# A nanobody against a Brachybacterium phage protein

The nanobody covered a largely helical surface of a Brachybacterium phage protein, where acidic and polar side chains lay beside hydrophobic ones and short loops bordered the helices. All structures and binding effects described here came from computation, not experiment.

Target sequence: MSKKNNRKRYRLEEVRPAYEEAVGTEGGTVEFEGKNEKVYTFPHPLFMNDEQQEAMDDASSKYEICEVLLGDQYEEFVADGNSLDDLGMLFGVISRESQEKAQKVRLTRH

Starting nanobody: QVQLVESGGGLVQPGGSLRLSCAASRSLYGIDRVGWYRQAPGKERESVASHILSIITIYADSVKGRFTISRDNAKNTVYLQMNSLKPEDTAVYYCTTLEIAPLERSWGQGTQVTVSS

This is the structural model for those sequences.
Amino acid sequence: MSKKNNRKRYRLEEVRPAYEEAVGTEGGTVEFEGKNEKVYTFPHPLFMNDEQQEAMDDASSKYEICEVLLGDQYEEFVADGNSLDDLGMLFGVISRESQEKAQKVRLTRH
Amino acid sequence: QVQLVESGGGLVQPGGSLRLSCAASRSLYGIDRVGWYRQAPGKERESVASHILSIITIYADSVKGRFTISRDNAKNTVYLQMNSLKPEDTAVYYCTTLEIAPLERSWGQGTQVTVSS
């Protein structure tokens, strides 16, 4: 072992965890509390799967956006009297904050 | 509300290239989604390329490796570089933006791309 390659490289496995840490998500979801201290989740905008991203692209109303966000939780969320407008505002705040935080991500070259 | 104007469409032979431009009436900074859709005669409108939070880029499988979305923030302009064009790419191409909170989607008028020998 008289000579070692000193070329540094990135590790692909470090990319997703770095973005998750930067934007403050665990497992690519966001937990939030609605009425009666009930906990709901939605997929973080940077970690949606391809079907969710397509559904978001095709959405034409806040209701369609919220249906993508809540999935099976939609009926219960609305039935409990939660505001779809408030959910939309929360998602917008998370999206904007995440854009700012994600632009600061730095990866280690090994 | 964002006003969007597409340009750069036209007639091109198979294998050719075109660059579409979409001029926005104001800054695209902070817009959640910016993208290109297309609609061929008799078909449903389909997403071609999307740029999400200025970080993630998604392409339709049919255009991967051939099309590239980009933007010039100083000019409030979004581009679609289309290479290796095929007759199947013939469509009206639309620029679109989506803002969330308040929800607002804007569309351009579209620009025709025709790929024919």

Residues were numbered sequentially along each chain, not by an antibody scheme. Every mutation was in the binder, and each variant was built on and compared with the template, the best design up to that point.

## 1. Position 105 in CDR3

With p.Arg105His, predicted affinity was lower. Arginine had hydrogen-bonded to the backbone of target Met56, Asp57 and Ala59. The histidine variant gave no reliable pose, so its contacts were unknown, but the shorter side chain may have lacked the necessary reach.

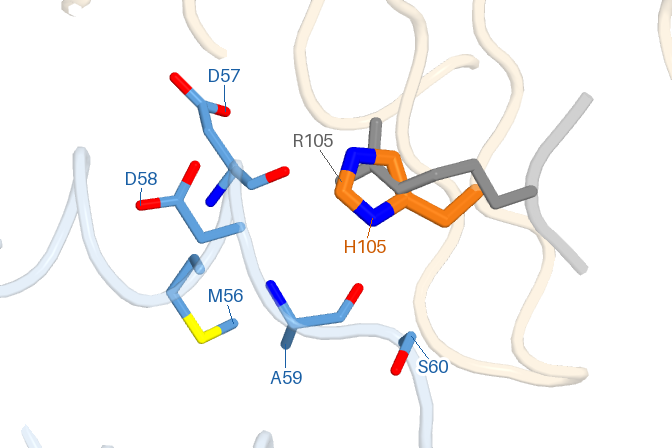
The p.Arg105His site is shown near Met56, Asp57 and Ala59, with the old side chain gray, the new one orange and target residues blue. In every panel, a dashed line is a polar contact in that particular model; the text counts only contacts that most of the models share.

## 2. Position 32 in CDR1

The p.Asp32Tyr variant ranked higher and became the template. Aspartate had only grazed target Ser95, whereas tyrosine packed against target Met56 and Phe91. An aromatic ring probably suited this hydrophobic patch better than a small charged group, although neighboring contacts also shifted.

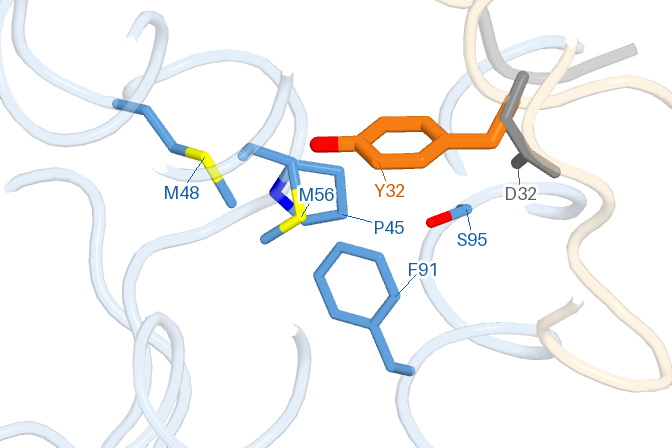
The p.Asp32Tyr site is shown with target Met56, Phe91 and Ser95.

## 3. Position 103 in CDR3

Computed binding went up with p.Leu103Tyr, which was carried forward. Leucine had touched target Ile65 and Gly88. Tyrosine lay along target Ser60, Ser61, Lys62 and Ile65 and hydrogen-bonded to the Ala59 backbone, suggesting a benefit from combining packing with a polar tip.

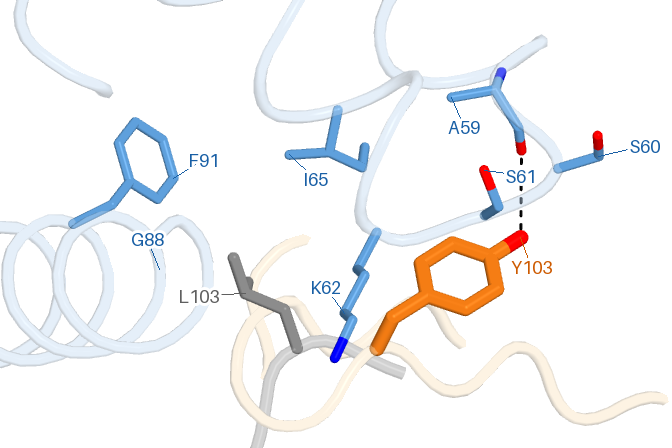
The p.Leu103Tyr site is shown with target Ala59, Lys62, Ile65 and Gly88.

## 4. Position 32 in CDR1

The p.Tyr32Leu variant was expected to be a much weaker binder. In the template, tyrosine packed against target Met56 and Phe91 and now also hydrogen-bonded to Gln53. The leucine variant could not be placed with confidence, and hydrophobicity alone appeared insufficient here.

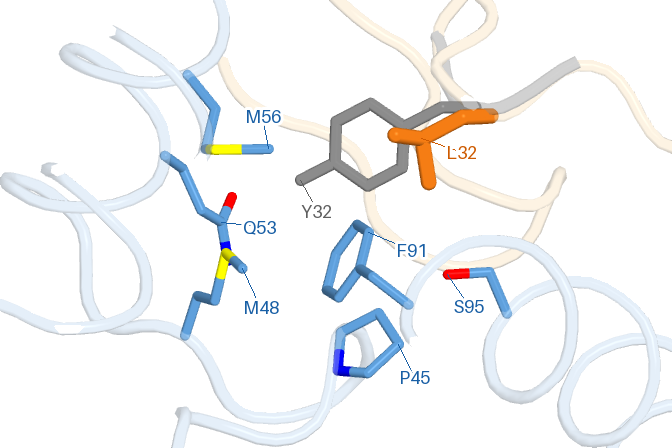
The p.Tyr32Leu site is shown with target Gln53, Met56 and Phe91.

## 5. Position 100 in CDR3

Introducing p.Ile100Met lowered predicted affinity. Methionine kept isoleucine's contacts with target Ile65 and Phe91 and also reached Met56, while binder Ala101 lost touch with target Gly88. These small shifts did not clearly explain the decline.

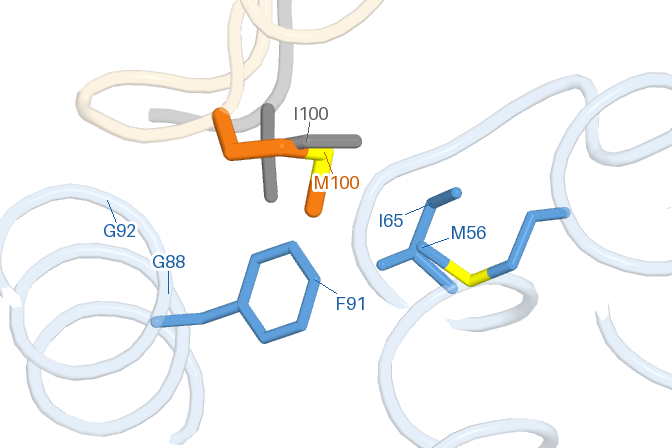
The p.Ile100Met site is shown with target Met56, Ile65 and Phe91.

## 6. Position 101 in CDR3

After p.Ala101Ser, computed binding was essentially unchanged, and alanine stayed. Both residues rested against target Gly88 and Met89. Serine added a hydrogen bond to the Met89 backbone, perhaps only repaying the cost of removing water from its hydroxyl.

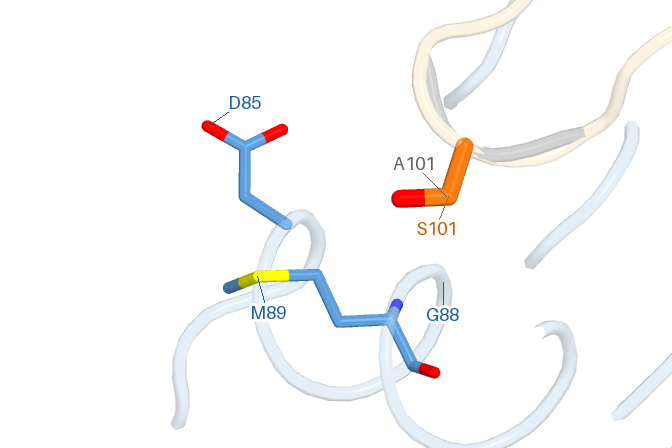
The p.Ala101Ser site is shown with target Gly88 and Met89.

## 7. Position 29 in CDR1

The p.Tyr29Asn variant ranked about level with the template and was not adopted. Tyrosine's packing against target Gln99 gave way to a hydrogen bond with the same residue, apparently an even exchange.

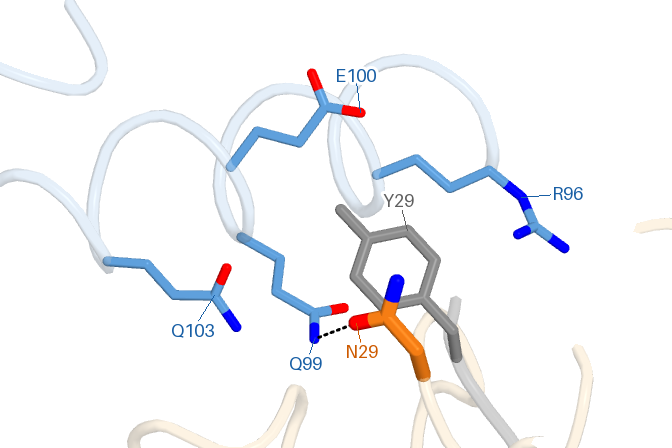
The p.Tyr29Asn site is shown with target Gln99 and Gln103.

## 8. Position 32 in CDR1

Computed binding went down with p.Tyr32Asn. Asparagine hydrogen-bonded to target Ser95 but gave up tyrosine's contacts with Gln53, Met56 and Phe91. Like the original aspartate, it was probably too small and polar to cover the patch.

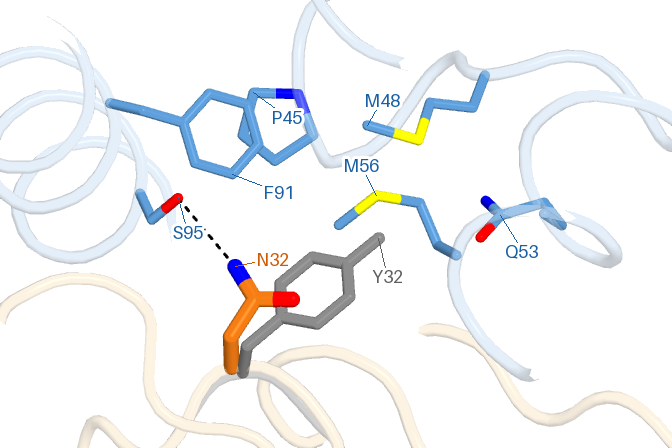
The p.Tyr32Asn site is shown with target Gln53, Met56, Phe91 and Ser95.

## 9. Position 53 in CDR2

For p.Leu53Ser, predicted affinity was far lower. Leucine had packed against target Leu46, Ser95 and Gln99, with its backbone hydrogen-bonded to Gln99. Serine offered only a hydrogen bond to Ser95, likely a poor substitute for burying a nonpolar side chain.

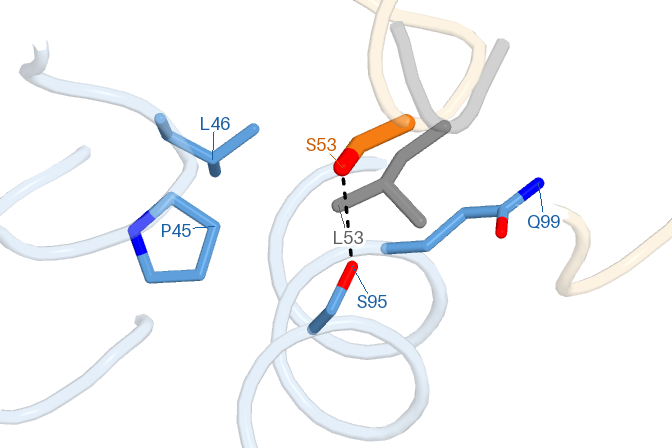
The p.Leu53Ser site is shown with target Leu46, Ser95 and Gln99.

## 10. Position 32 in CDR1

The p.Tyr32Ile variant ranked far lower. As with leucine, no dependable pose emerged. Neither branched aliphatic residue could supply the flat ring or hydroxyl that tyrosine presented to target Met56, Phe91 and Gln53, which may explain their similar results.

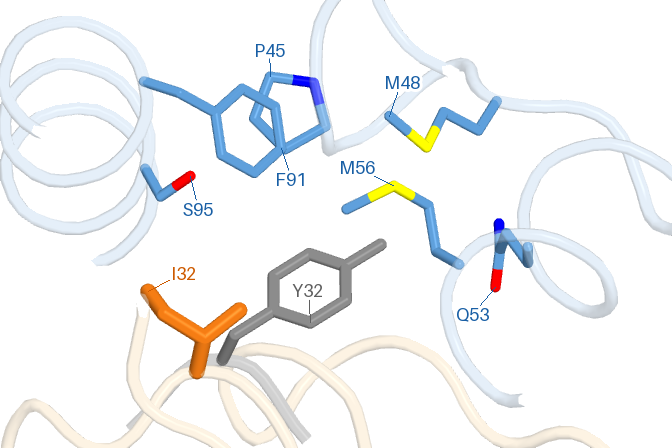
The p.Tyr32Ile site is shown with target Gln53, Met56 and Phe91.

## 11. Position 105 in CDR3

A weaker binder was predicted for p.Arg105Lys. In this template, arginine formed both a salt bridge and a backbone hydrogen bond with target Asp57. Lysine bonded to the Asp57 and Ala59 backbone but lost the salt bridge. Together with the histidine result, this suggested that arginine's long reach and broad guanidinium group mattered beyond charge.

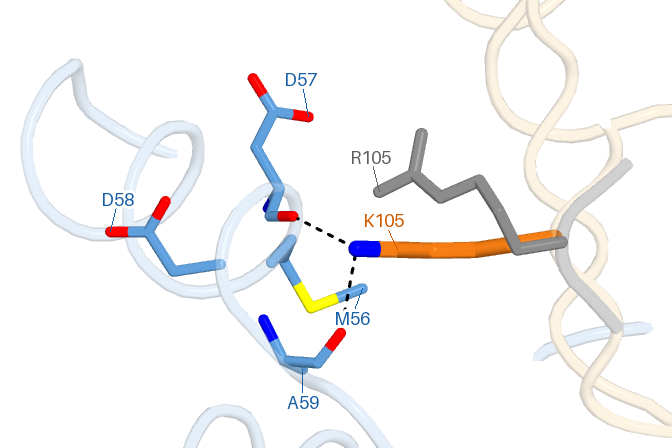
The p.Arg105Lys site is shown with target Asp57 and Ala59.

## 12. Position 30 in CDR1

Predicted affinity held steady with p.Gly30Asp, so the template was retained. Glycine's backbone hydrogen bond to target Gln99 disappeared, and aspartate merely brushed Arg96 and Gln99. The backbone of binder Tyr29 bonded to Gln99 instead, possibly compensating.

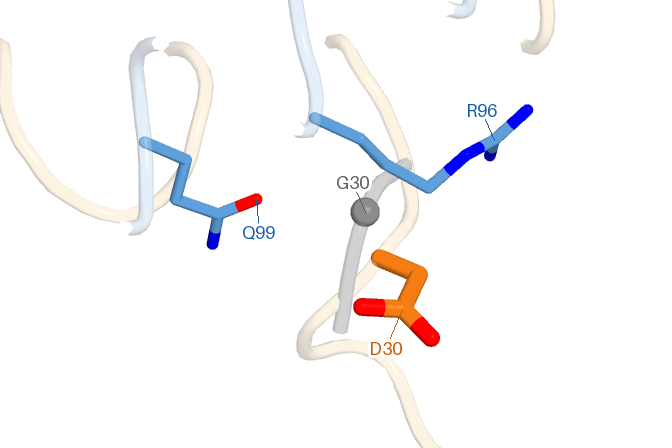
The p.Gly30Asp site is shown with target Arg96 and Gln99.

## 13. Positions 30, 54, 100 and 103

Together, p.Gly30Trp, p.Ser54Ile, p.Ile100Met and p.Tyr103Thr lowered computed binding. Tryptophan traded glycine's bond to target Gln99 for packing against Arg96 and Glu100. Binder Ile54 packed against target Gln99 and Gln103, bonding to Gln99 through its backbone. Methionine added contacts with target Gly88 and the Met89 backbone. Threonine kept target Lys62 and Ile65 but lost Ala59, Ser60 and Ser61. The decline could not be assigned to any one mutation.

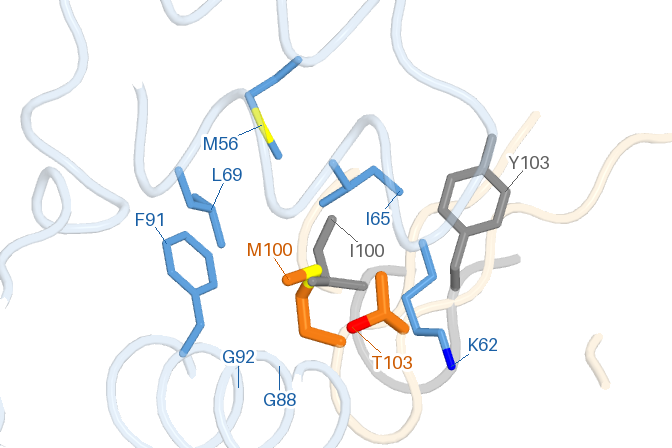
The p.Ile100Met and p.Tyr103Thr sites are shown with target Lys62, Ile65, Gly88 and Phe91.

## 14. Position 103 in CDR3

With p.Tyr103Pro, computed binding went down sharply. Proline still touched target Lys62 and Ile65 but lost the packing on Ser60 and Ser61 and the hydrogen bond to Ala59. Its compact ring lacked a polar tip and may also have constrained the loop unfavorably.

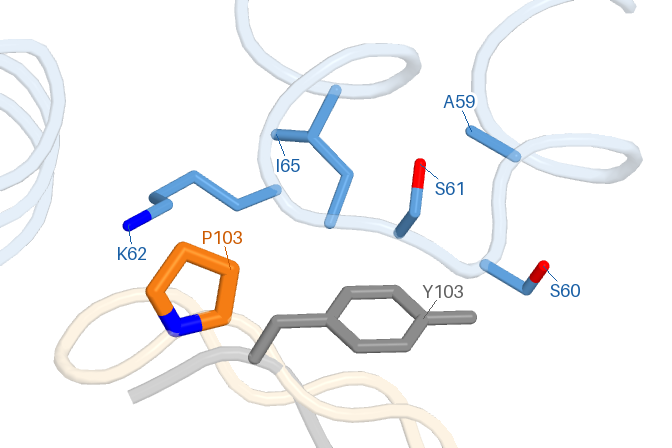
The p.Tyr103Pro site is shown with target Ala59, Ser60, Ser61, Lys62 and Ile65.

## 15. Positions 30, 52, 58 and 100

The combination of p.Gly30Ser, p.Ile52Val, p.Ile58Arg and p.Ile100Met ranked higher and became the template. In CDR2, arginine preserved isoleucine's packing against target Gln53 and added salt bridges to Asp50 and Asp57. Serine and valine made only glancing contact, giving up a backbone bond to target Gln99 and packing on Gln53, respectively. Methionine kept target Ile65 and Phe91. Charge pairing was a plausible source of the gain, but the arginine was never tested alone.

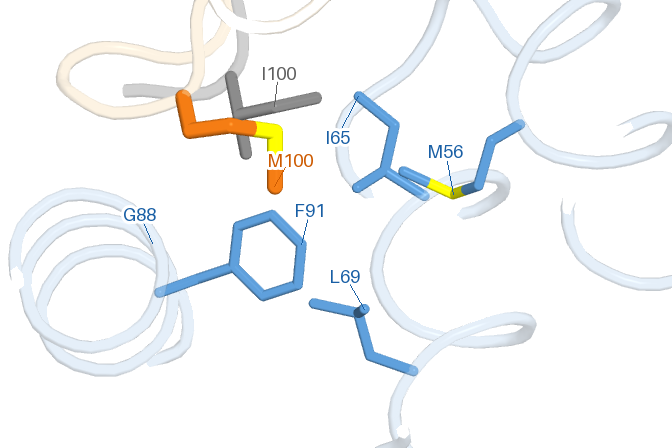
The p.Ile100Met site is shown with target Ile65 and Phe91.

## 16. Position 103 in CDR3

Predicted affinity was about the same with p.Tyr103Gln, and tyrosine was kept. In this template, tyrosine packed against target Lys62, Ile65, Cys66, Leu84 and Gly88 and bonded to the backbone of the last two. Glutamine preserved the Lys62, Ile65 and Gly88 packing and the Leu84 bond. A long side chain with a polar end therefore seemed sufficient.

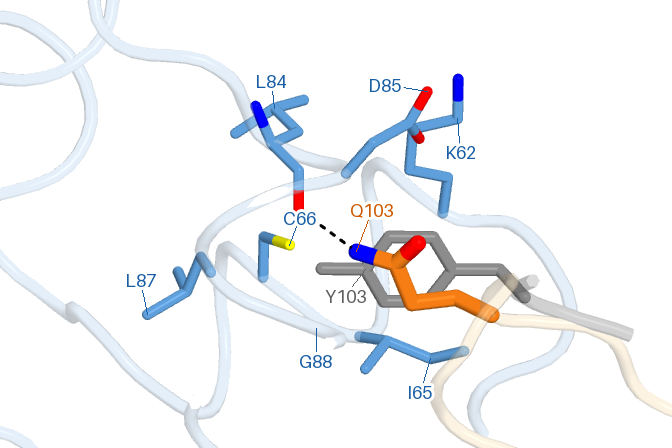
The p.Tyr103Gln site is shown with target Lys62, Ile65, Leu84 and Gly88.

## The final design and the target's preferences

Variant 15 was the best overall. It carried p.Gly30Ser, p.Asp32Tyr, p.Ile52Val, p.Ile58Arg, p.Ile100Met and p.Leu103Tyr, had a confidently modelled interface, and ranked far above the starting nanobody.

Final sequence: QVQLVESGGGLVQPGGSLRLSCAASRSLYSIYRVGWYRQAPGKERESVASHVLSIITRYADSVKGRFTISRDNAKNTVYLQMNSLKPEDTAVYYCTTLEMAPYERSWGQGTQVTVSS

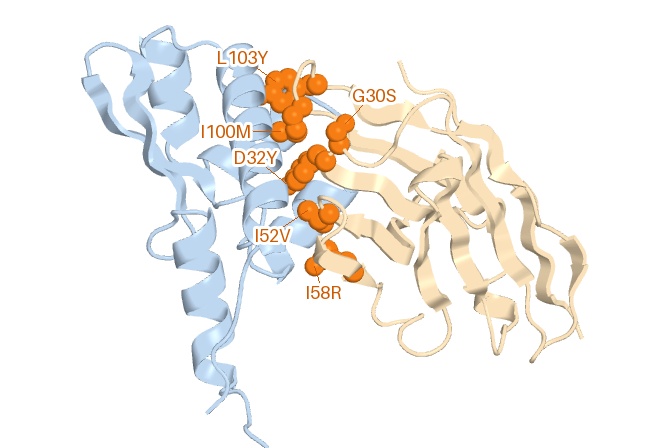
The final complex is shown with the target pale blue, the binder pale orange and side chains that differ from the start as orange spheres.

The predictions favored tyrosine at binder position 32, covering target Met56 and Phe91, and leucine at 53, beside target Leu46. They favored arginine at binder 105, near target Asp57, and a long, polar-tipped residue at 103 that could pack on target Lys62 and Ile65 while reaching the backbone. Binder Arg33 and Arg58 complemented the target's acidic patch, and a hydrophobic residue at 100 met target Ile65 and Phe91, although methionine alone had ranked below isoleucine.

Binder positions 29, 30 and 101 tolerated the single substitutions tried. The changes to avoid, according to the predictions, were aliphatic or small polar residues at 32, serine at 53, proline at 103, and histidine or lysine at 105.